Biochemist: The target is a bacterial metal-sensing transcriptional repressor: MEIKSEVKDDLNKRLRRIEGQVRGIQNMLLEDRECRDIVTQIAAVTKAMEQVGFKMLASGLASCLQDPEKSAAEGYSLEAVEKMFLKLS

The starting binder is a nanobody: EVQLVESGGGLVQPGRSLTLSCAASGFTSRRYVDGWYRQAPGKQRELVAAIKGDGTFYADSVKGRFTISRDNAKNSIYLQMNSLRPEDTALYYCARLDLITRRGFFSYWGQGTQVTVSS

Structure prediction before any mutation:
């Protein structure tokens, strides 16, 4: 299953932002920030990571629909791609 | 009985706008991936846009022109289509991937609404 270059660029930008957010959480721990505030940032990172997965799988679904027979021959039937959404829920 | 019903299609001139609506009823799960798909005669079905929570996805051919949104209170999914082109002519389907349990899912499809963009 091929991911288009433009999708990769967007996903990498999002992942770089997430990396910065994780570093921010580490700093909050070192600074003994309020637990409530740290958990809020953890939840934001978790949501951002879930969106990366969603966008990757939606891109894969779009690619699968363009050539379903080829995609199925490579192990990415429409059903297989749809089942991957369960891993993100 | 679960049901997805599309509306809002029609004949429009290039450059104009349409809003497609999809009314969802009978669903008891709260975990969905919703999408708009289209199929032109003689062409493969194409994913146009998808939405899950706050996350969205758009096909390259519609990016910047189309917007998918969801109103949970009305249990409705929308596709705002701006700057329409003849290439957007197709039968548009609403679909829902219902994640009923963490182990299983069901795909549901509407009947489709025709969009024709022509001078």
């Amino acid at each position: 299953m091929e991911i288009k270059s433009e999708v990769k660029d967007d996903l990498n930008k999002r992942l770089r932002r997430i990396e910065g957010q994780v570093r921010g959480i580490q700093n909050m721990l070192l600074e003994d920030r309020e637990c409530r505030d740290i958990v809020t940032q953890i939840a934001a990172v978790t949501k951002a990571m879930e969106q990366v997965g969603f966008k990757m799988l939606a891109s894969g679904l779009a690619s699968c629909l363009q050539d379903p027979e080829k995609s199925a021959a490579e192990g990415y039937s429409l059903e297989a791609v749809e089942k991957m959404f369960l891993k993100l829920s | 009985e679960v049901q997805l019903v599309e509306s809002g299609g029609g004949l429009v001139q290039p450059g104009r706008s349409l809003t497609l609506s999809c009314a969802a009823s009978g669903f008891t799960s709260r975990r969905y991936v919703d999408g708009w798909y289209r199929q032109a005669p003689g062409k493969q079905r194409e994913l146009v846009a998808a939405i899950k929570g706050d996350g969205t996805f758009y096909a390259d051919s519609v990016k910047g022109r189309f917007t998918i949104s969801r109103d949970n209170a009305k249990n409705s999914i929308y596709l705002q289509m701006n700057s329409l082109r003849p290439e957007d002519t197709a039968l548009y389907y609403c679909a829902r991937l219902d994640l009923i349990t963490r182990r299983g899912f069901f795909s549901y499809w509407g009947q489709g609404t025709q969009v024709t963009v022509s001078s």

Where do they meet?

Structural biologist: Mostly along the target's helices, around K47 to L65 and E79 to L86, and at its tail, L88 and S89. The nanobody uses all three CDR loops and part of its framework. Numbering runs sequentially along each chain, without an antibody scheme. All structures and binding outcomes here are computed, and none rests on an experiment.

Biochemist: The starting nanobody is our parent sequence until a variant outranks it. What does F57V do?

Structural biologist: F57, in CDR2, lies against target A58, S59 and A62. Valine brings a large predicted loss, with no reliable binding pose. It is probably too short to cover those small residues as the ring does.

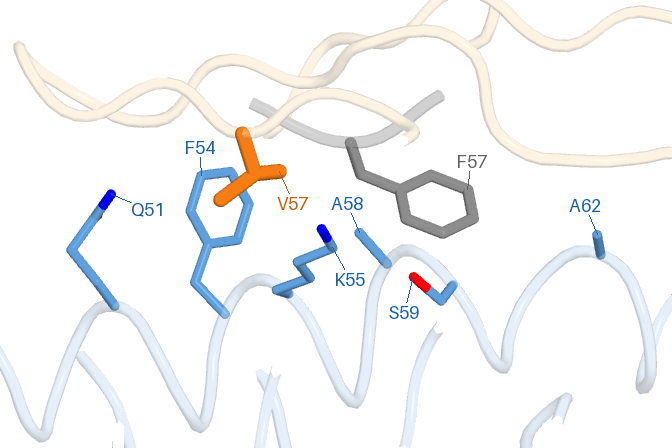
F57V near target A58, S59 and A62, with the old side chain gray, the new one orange and target residues blue. Only one of the repeated predictions is pictured each time, with dashes for its possible hydrogen bonds; some don't hold up in repeat predictions, and the text doesn't count them.

Biochemist: What about V33Q+R103F?

Structural biologist: V33 in CDR1 rests on target F85, while R103 in CDR3 grazes target L86. The pair is strongly disfavored by the calculation, and no convincing complex forms. A polar amide may suit the aromatic patch poorly, but the two edits aren't separated.

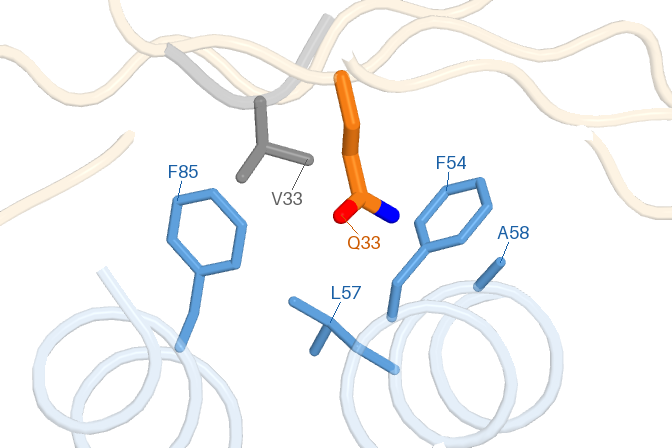
V33Q beside target F54 and F85.

Biochemist: And G55Y?

Structural biologist: G55 in CDR2 only brushes target Q51 and F54. Tyrosine is predicted to be neutral, so the parent sequence stays. The ring lies against target K47, E50, Q51 and F54 and hydrogen-bonds to E50. There seems to be room here, though added contact doesn't guarantee a benefit.

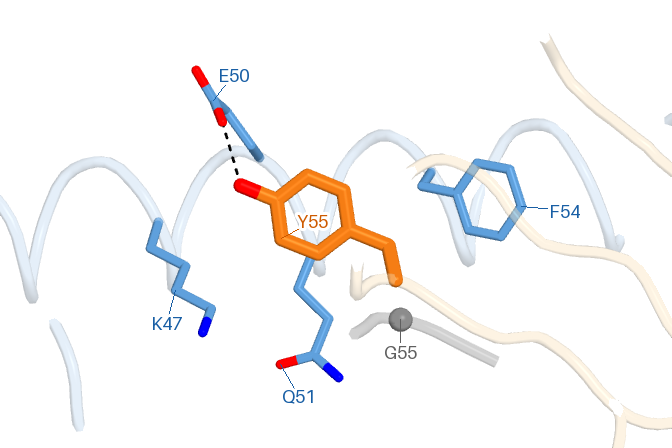
G55Y among target K47, E50, Q51 and F54.

Biochemist: How does F105Y fare?

Structural biologist: F105 in CDR3 sits against target E82, K83 and L86. Computed binding goes up, and this becomes the parent sequence. Tyrosine keeps those contacts and hydrogen-bonds to target E82 and the backbone of E79, while binder L99 picks up target F85. The hydroxyl likely helps by finding polar partners without sacrificing the ring's packing.

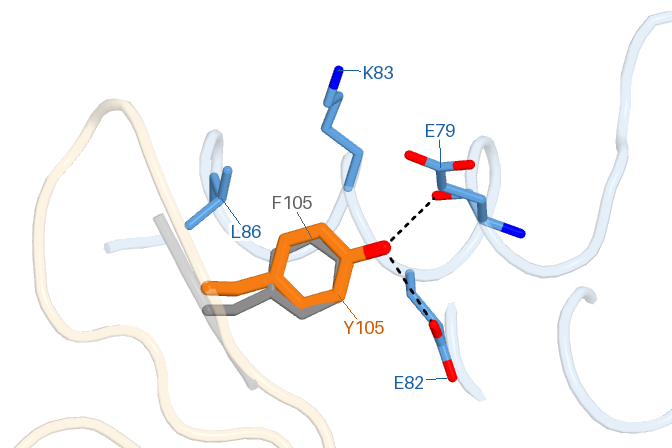
F105Y with target E79, E82, K83 and L86.

Biochemist: What happens with D54E+G55F+Y105D?

Structural biologist: D54 in CDR2 forms a salt bridge with target K47, G55 skims target Q51 and F54, and Y105 has the contacts just described. This is a far poorer predicted binder, lacking a dependable pose. Aspartate at 105 removes the ring and puts negative charge near target E79 and E82, a plausible cause, though the other edits may contribute.

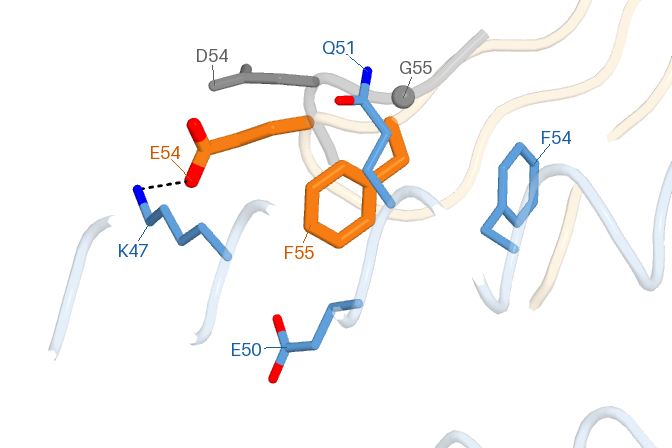
G55F and D54E near target K47, E50, Q51 and F54.

Biochemist: And the trial with F57N?

Structural biologist: In this parent sequence, F57 touches target F54 as well as A58, S59 and A62. Computed binding goes down sharply, and the nanobody can't be placed with confidence. A small polar amide presumably cannot replace a broad nonpolar face.

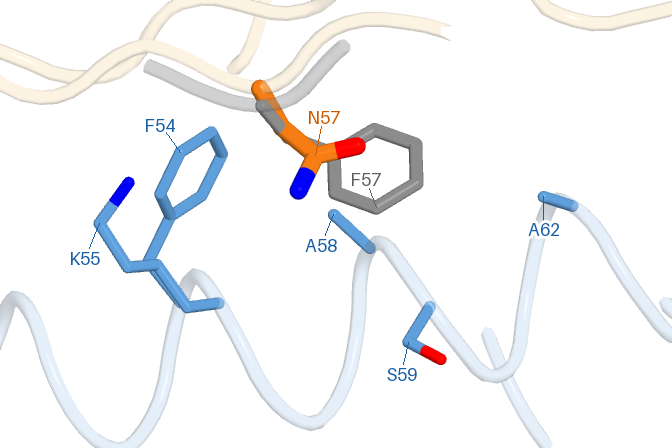
F57N beside target F54, A58, S59 and A62.

Biochemist: What comes of T101I+Y105L?

Structural biologist: T101 in CDR3 just reaches target L86, while Y105 spans target E79, E82, K83 and L86. The result is a predicted loss. I101 makes no lasting contact, and L105 keeps only E82, without the hydrogen bonds. Binder L97 and R102 now meet target L86, and binder L99 meets target S89, but these contacts apparently don't make up for the missing ring.

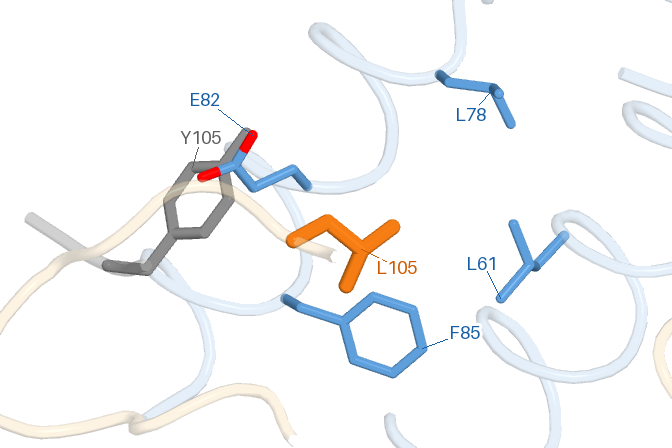
Y105L near target L61, L78, E82 and F85, with the old binder overlaid on the new pose.

Biochemist: How about K52Y+G55F?

Structural biologist: K52 in CDR2 leans on target F54, and G55 lightly touches target Q51 and F54. Together the edits are predicted to be highly deleterious, leaving no trustworthy pose. Since tyrosine is tolerated at 55, I suspect the lysine's replacement, although two new rings might also crowd each other.

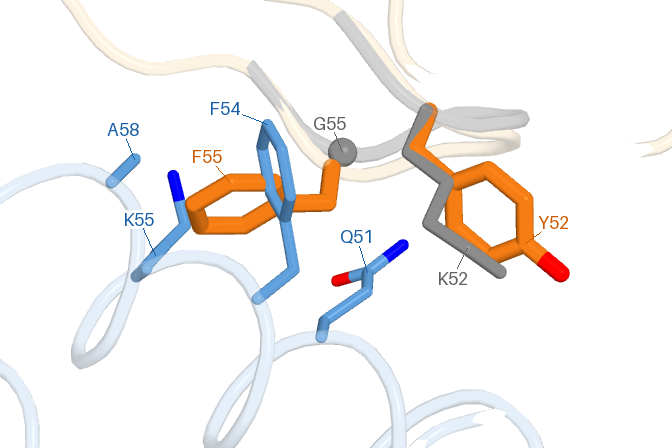
G55F and K52Y near target Q51, F54 and K55, with the variant overlaid on the earlier pose.

Biochemist: What does G55L+L97Y+Y105K give?

Structural biologist: G55 has only its glancing contacts, L97 in CDR3 rests against target E82 and F85, and Y105 also engages E82 and its neighbors. The calculation strongly disfavors the combination and finds no reliable arrangement. Enlarging 97 while removing the ring at 105 could disrupt the fit of CDR3, but no single edit can be blamed.

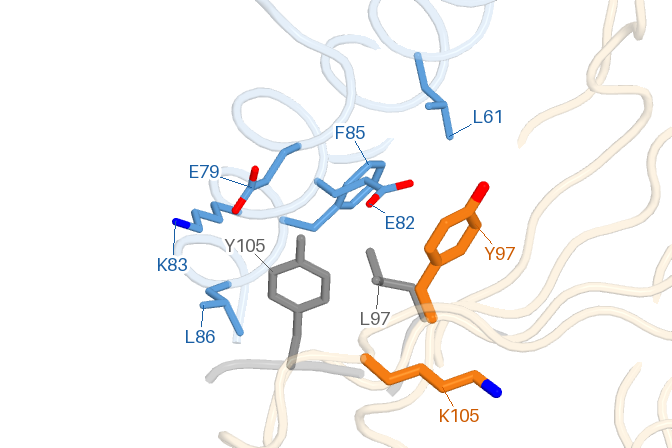
L97Y and Y105K with target E79, E82, K83, F85 and L86.

Biochemist: And G55A+F106N?

Structural biologist: G55 again hardly reaches target Q51 and F54, and F106 in CDR3 has no persistent target contact. This variant is a better predicted binder and becomes the parent sequence. A55 settles against Q51 and F54, while N106 still has no steady partner. The methyl group may fill a small gap, though an indirect effect of N106 on the loop is also possible.

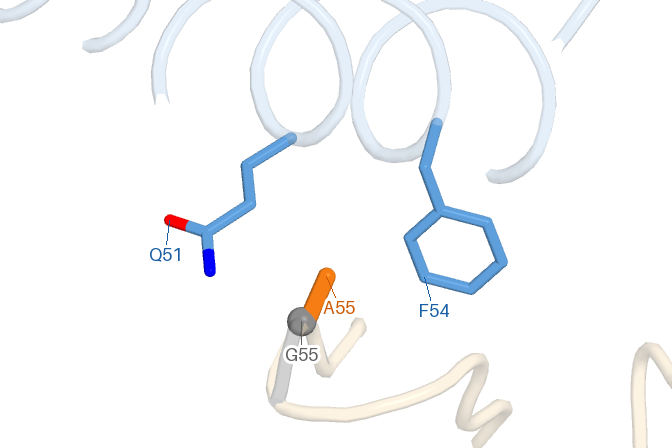
G55A beside target Q51 and F54.

Biochemist: What is the effect of L99R?

Structural biologist: L99 in CDR3 covers target F85 and L86. Computed binding drops steeply. Arginine retains only L86, and the hydrogen bonds that binder R31 and K52 make to the backbone of target L88 and S89 disappear. A charged side chain probably fits this hydrophobic patch badly and unsettles the hold on the tail.

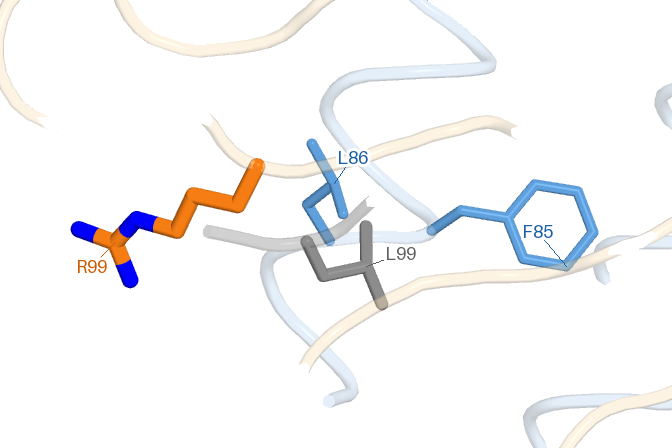
L99R next to target F85 and L86.

Biochemist: How does A55M+T101S+Y105F compare?

Structural biologist: A55 contacts target Q51 and F54, and T101 grazes target L86. Y105 lies along target E82, K83 and L86, hydrogen-bonding to E82. The set is predicted to be deleterious. M55 adds target E50, S101 has no stable contact, and F105 adds packing with target E79 but lacks the hydrogen bond. Both bonds to the tail vanish, as does binder D54's packing against target K47. Those losses may outweigh the additions.

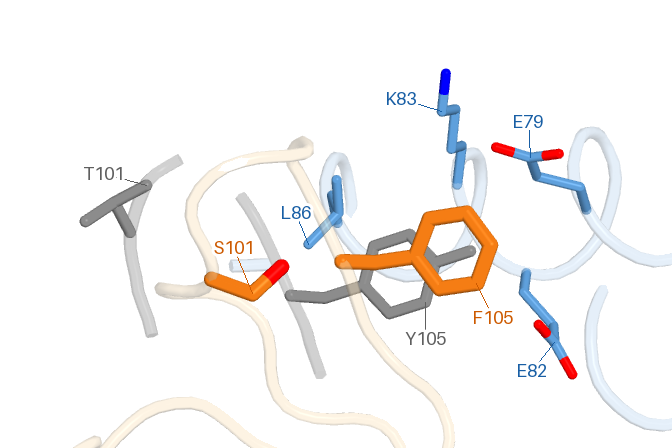
Y105F and T101S near target E79, E82, K83 and L86.

Biochemist: What about R31Y+A55L?

Structural biologist: R31 in CDR1 hydrogen-bonds to the backbone of target L88, and A55 sits on target Q51 and F54. There is a large predicted loss. Y31 makes no sustained contact, and binder K52 loses its bond to target S89. L55 does add target E50, binder A50 and F57 gain target F54, and binder Y105 gains target E79. Releasing the tail seems to matter more than this extra packing, though either edit could be responsible.

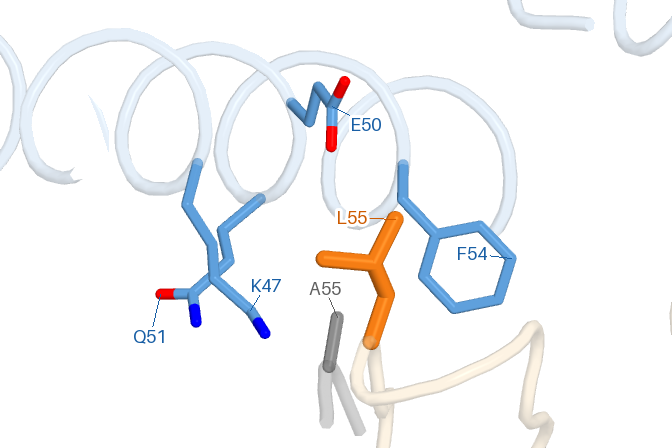
A55L among target K47, E50, Q51 and F54.

Biochemist: And D54E+G104T+Y105F?

Structural biologist: D54 lies against target K47 in a salt bridge, G104 in CDR3 brushes target L86, and Y105 has its ring contacts and its bond to target E82. The calculation favors this variant, making it the parent sequence. E54 only skims target K47 and Q51, T104 still just brushes L86, and F105 keeps target E82, K83 and L86. Binder K52 gains contact with target L88. With a salt bridge and a hydrogen bond gone, the contacts don't readily explain the gain.

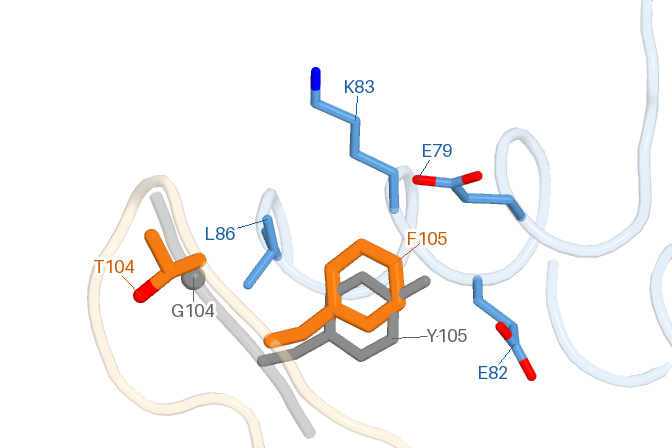
Y105F and G104T with target E79, E82, K83 and L86.

Biochemist: What does V33L+L97D do?

Structural biologist: V33 touches target F54 and F85, and L97 touches target E82 and F85. The pair makes a much poorer predicted binder. L33 keeps both aromatic partners, but D97 loses the leucine's packing and sits near the negative E82, while binder K52 loses contact with target L88. Charge repulsion and lost hydrophobic contact at 97 are the likeliest causes, though that edit isn't tested alone.

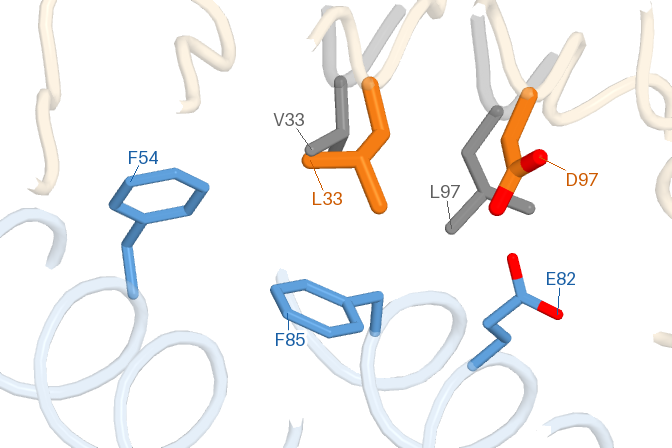
V33L and L97D near target F54, E82 and F85.

Biochemist: How does F57R turn out?

Structural biologist: F57 covers target A58, S59 and A62. Arginine is heavily disfavored by the calculation, with no credible pose. It has length, but its charge probably suits this largely nonpolar surface poorly. Like valine and asparagine, it lacks the aromatic ring.

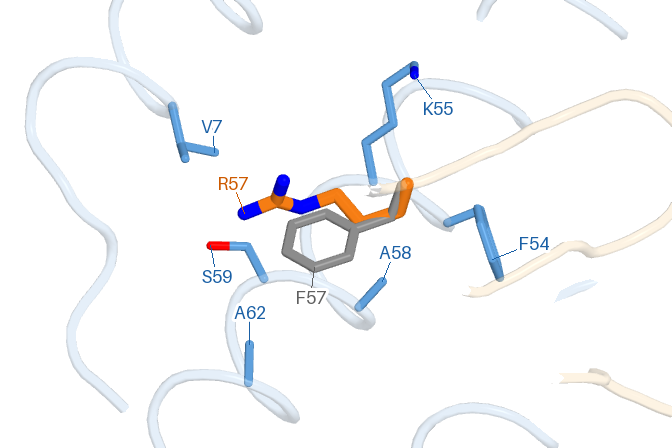
F57R near target A58, S59 and A62, with the variant overlaid on the earlier pose.

Biochemist: And K52S?

Structural biologist: K52 runs along target F54 and L88 and hydrogen-bonds to the backbone of S89. The predicted loss is large, and no well-defined complex emerges. Serine is likely too short to provide either lysine's aliphatic packing or its reach to the tail.

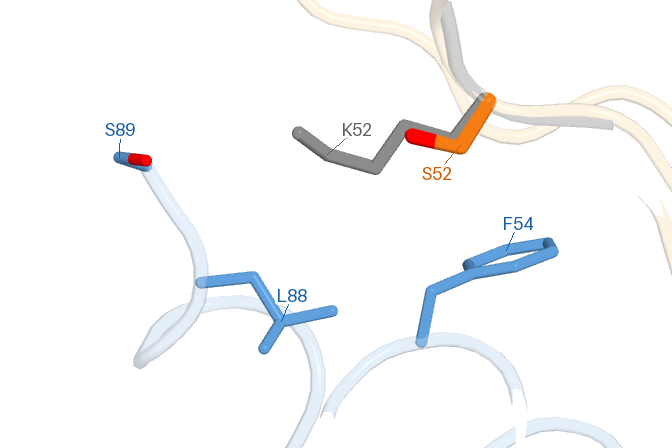
K52S near target F54, L88 and S89, with the variant overlaid on the earlier pose.

Biochemist: Which design ranks highest overall?

Structural biologist: The one carrying D54E+G55A+G104T+F106N, with position 105 back at phenylalanine. It is a far better predicted binder than the start, and its modelled interface is moderately confident.

Its sequence is: EVQLVESGGGLVQPGRSLTLSCAASGFTSRRYVDGWYRQAPGKQRELVAAIKGEATFYADSVKGRFTISRDNAKNSIYLQMNSLRPEDTALYYCARLDLITRRTFNSYWGQGTQVTVSS

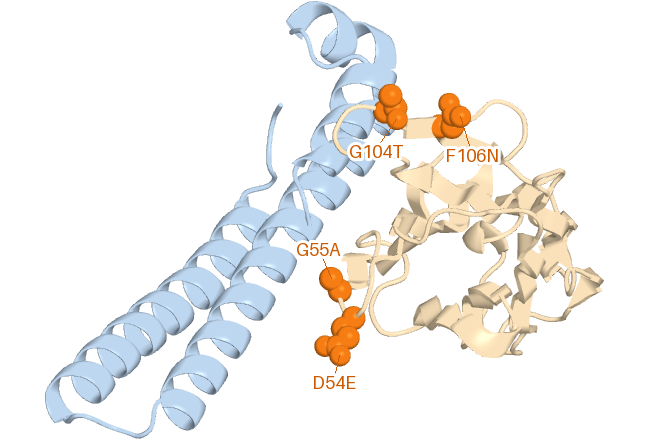
The whole final complex, with the target pale blue, the binder pale orange and side chains that differ from the start as orange spheres.

Biochemist: So what does this target want from a binder?

Structural biologist: The predictions favor hydrophobic cover for its helices and hydrogen bonds to its tail. Single edits give the clearest evidence: binder F57 over target A58, S59 and A62, binder L99 on target F85 and L86, and the long binder K52 reaching target F54, L88 and S89.

Combined edits suggest keeping binder V33 and L97 nonpolar against target F85, and R31 available to bond to the tail. Binder position 105 does best with a ring along target E82, K83 and L86. Tyrosine wins the direct comparison, although the top design has phenylalanine. Alanine suits binder position 55, where larger residues show no predicted advantage. Framework Y37 and L47 cover target L61, A62 and L65, and binder D60 pairs with target K4, but no trial tests these.

The predictions argue against losing the ring at binder 57 or 105, shortening 52, or placing charge at 57, 97 or 99, and acidic side chains near target E82 look especially risky.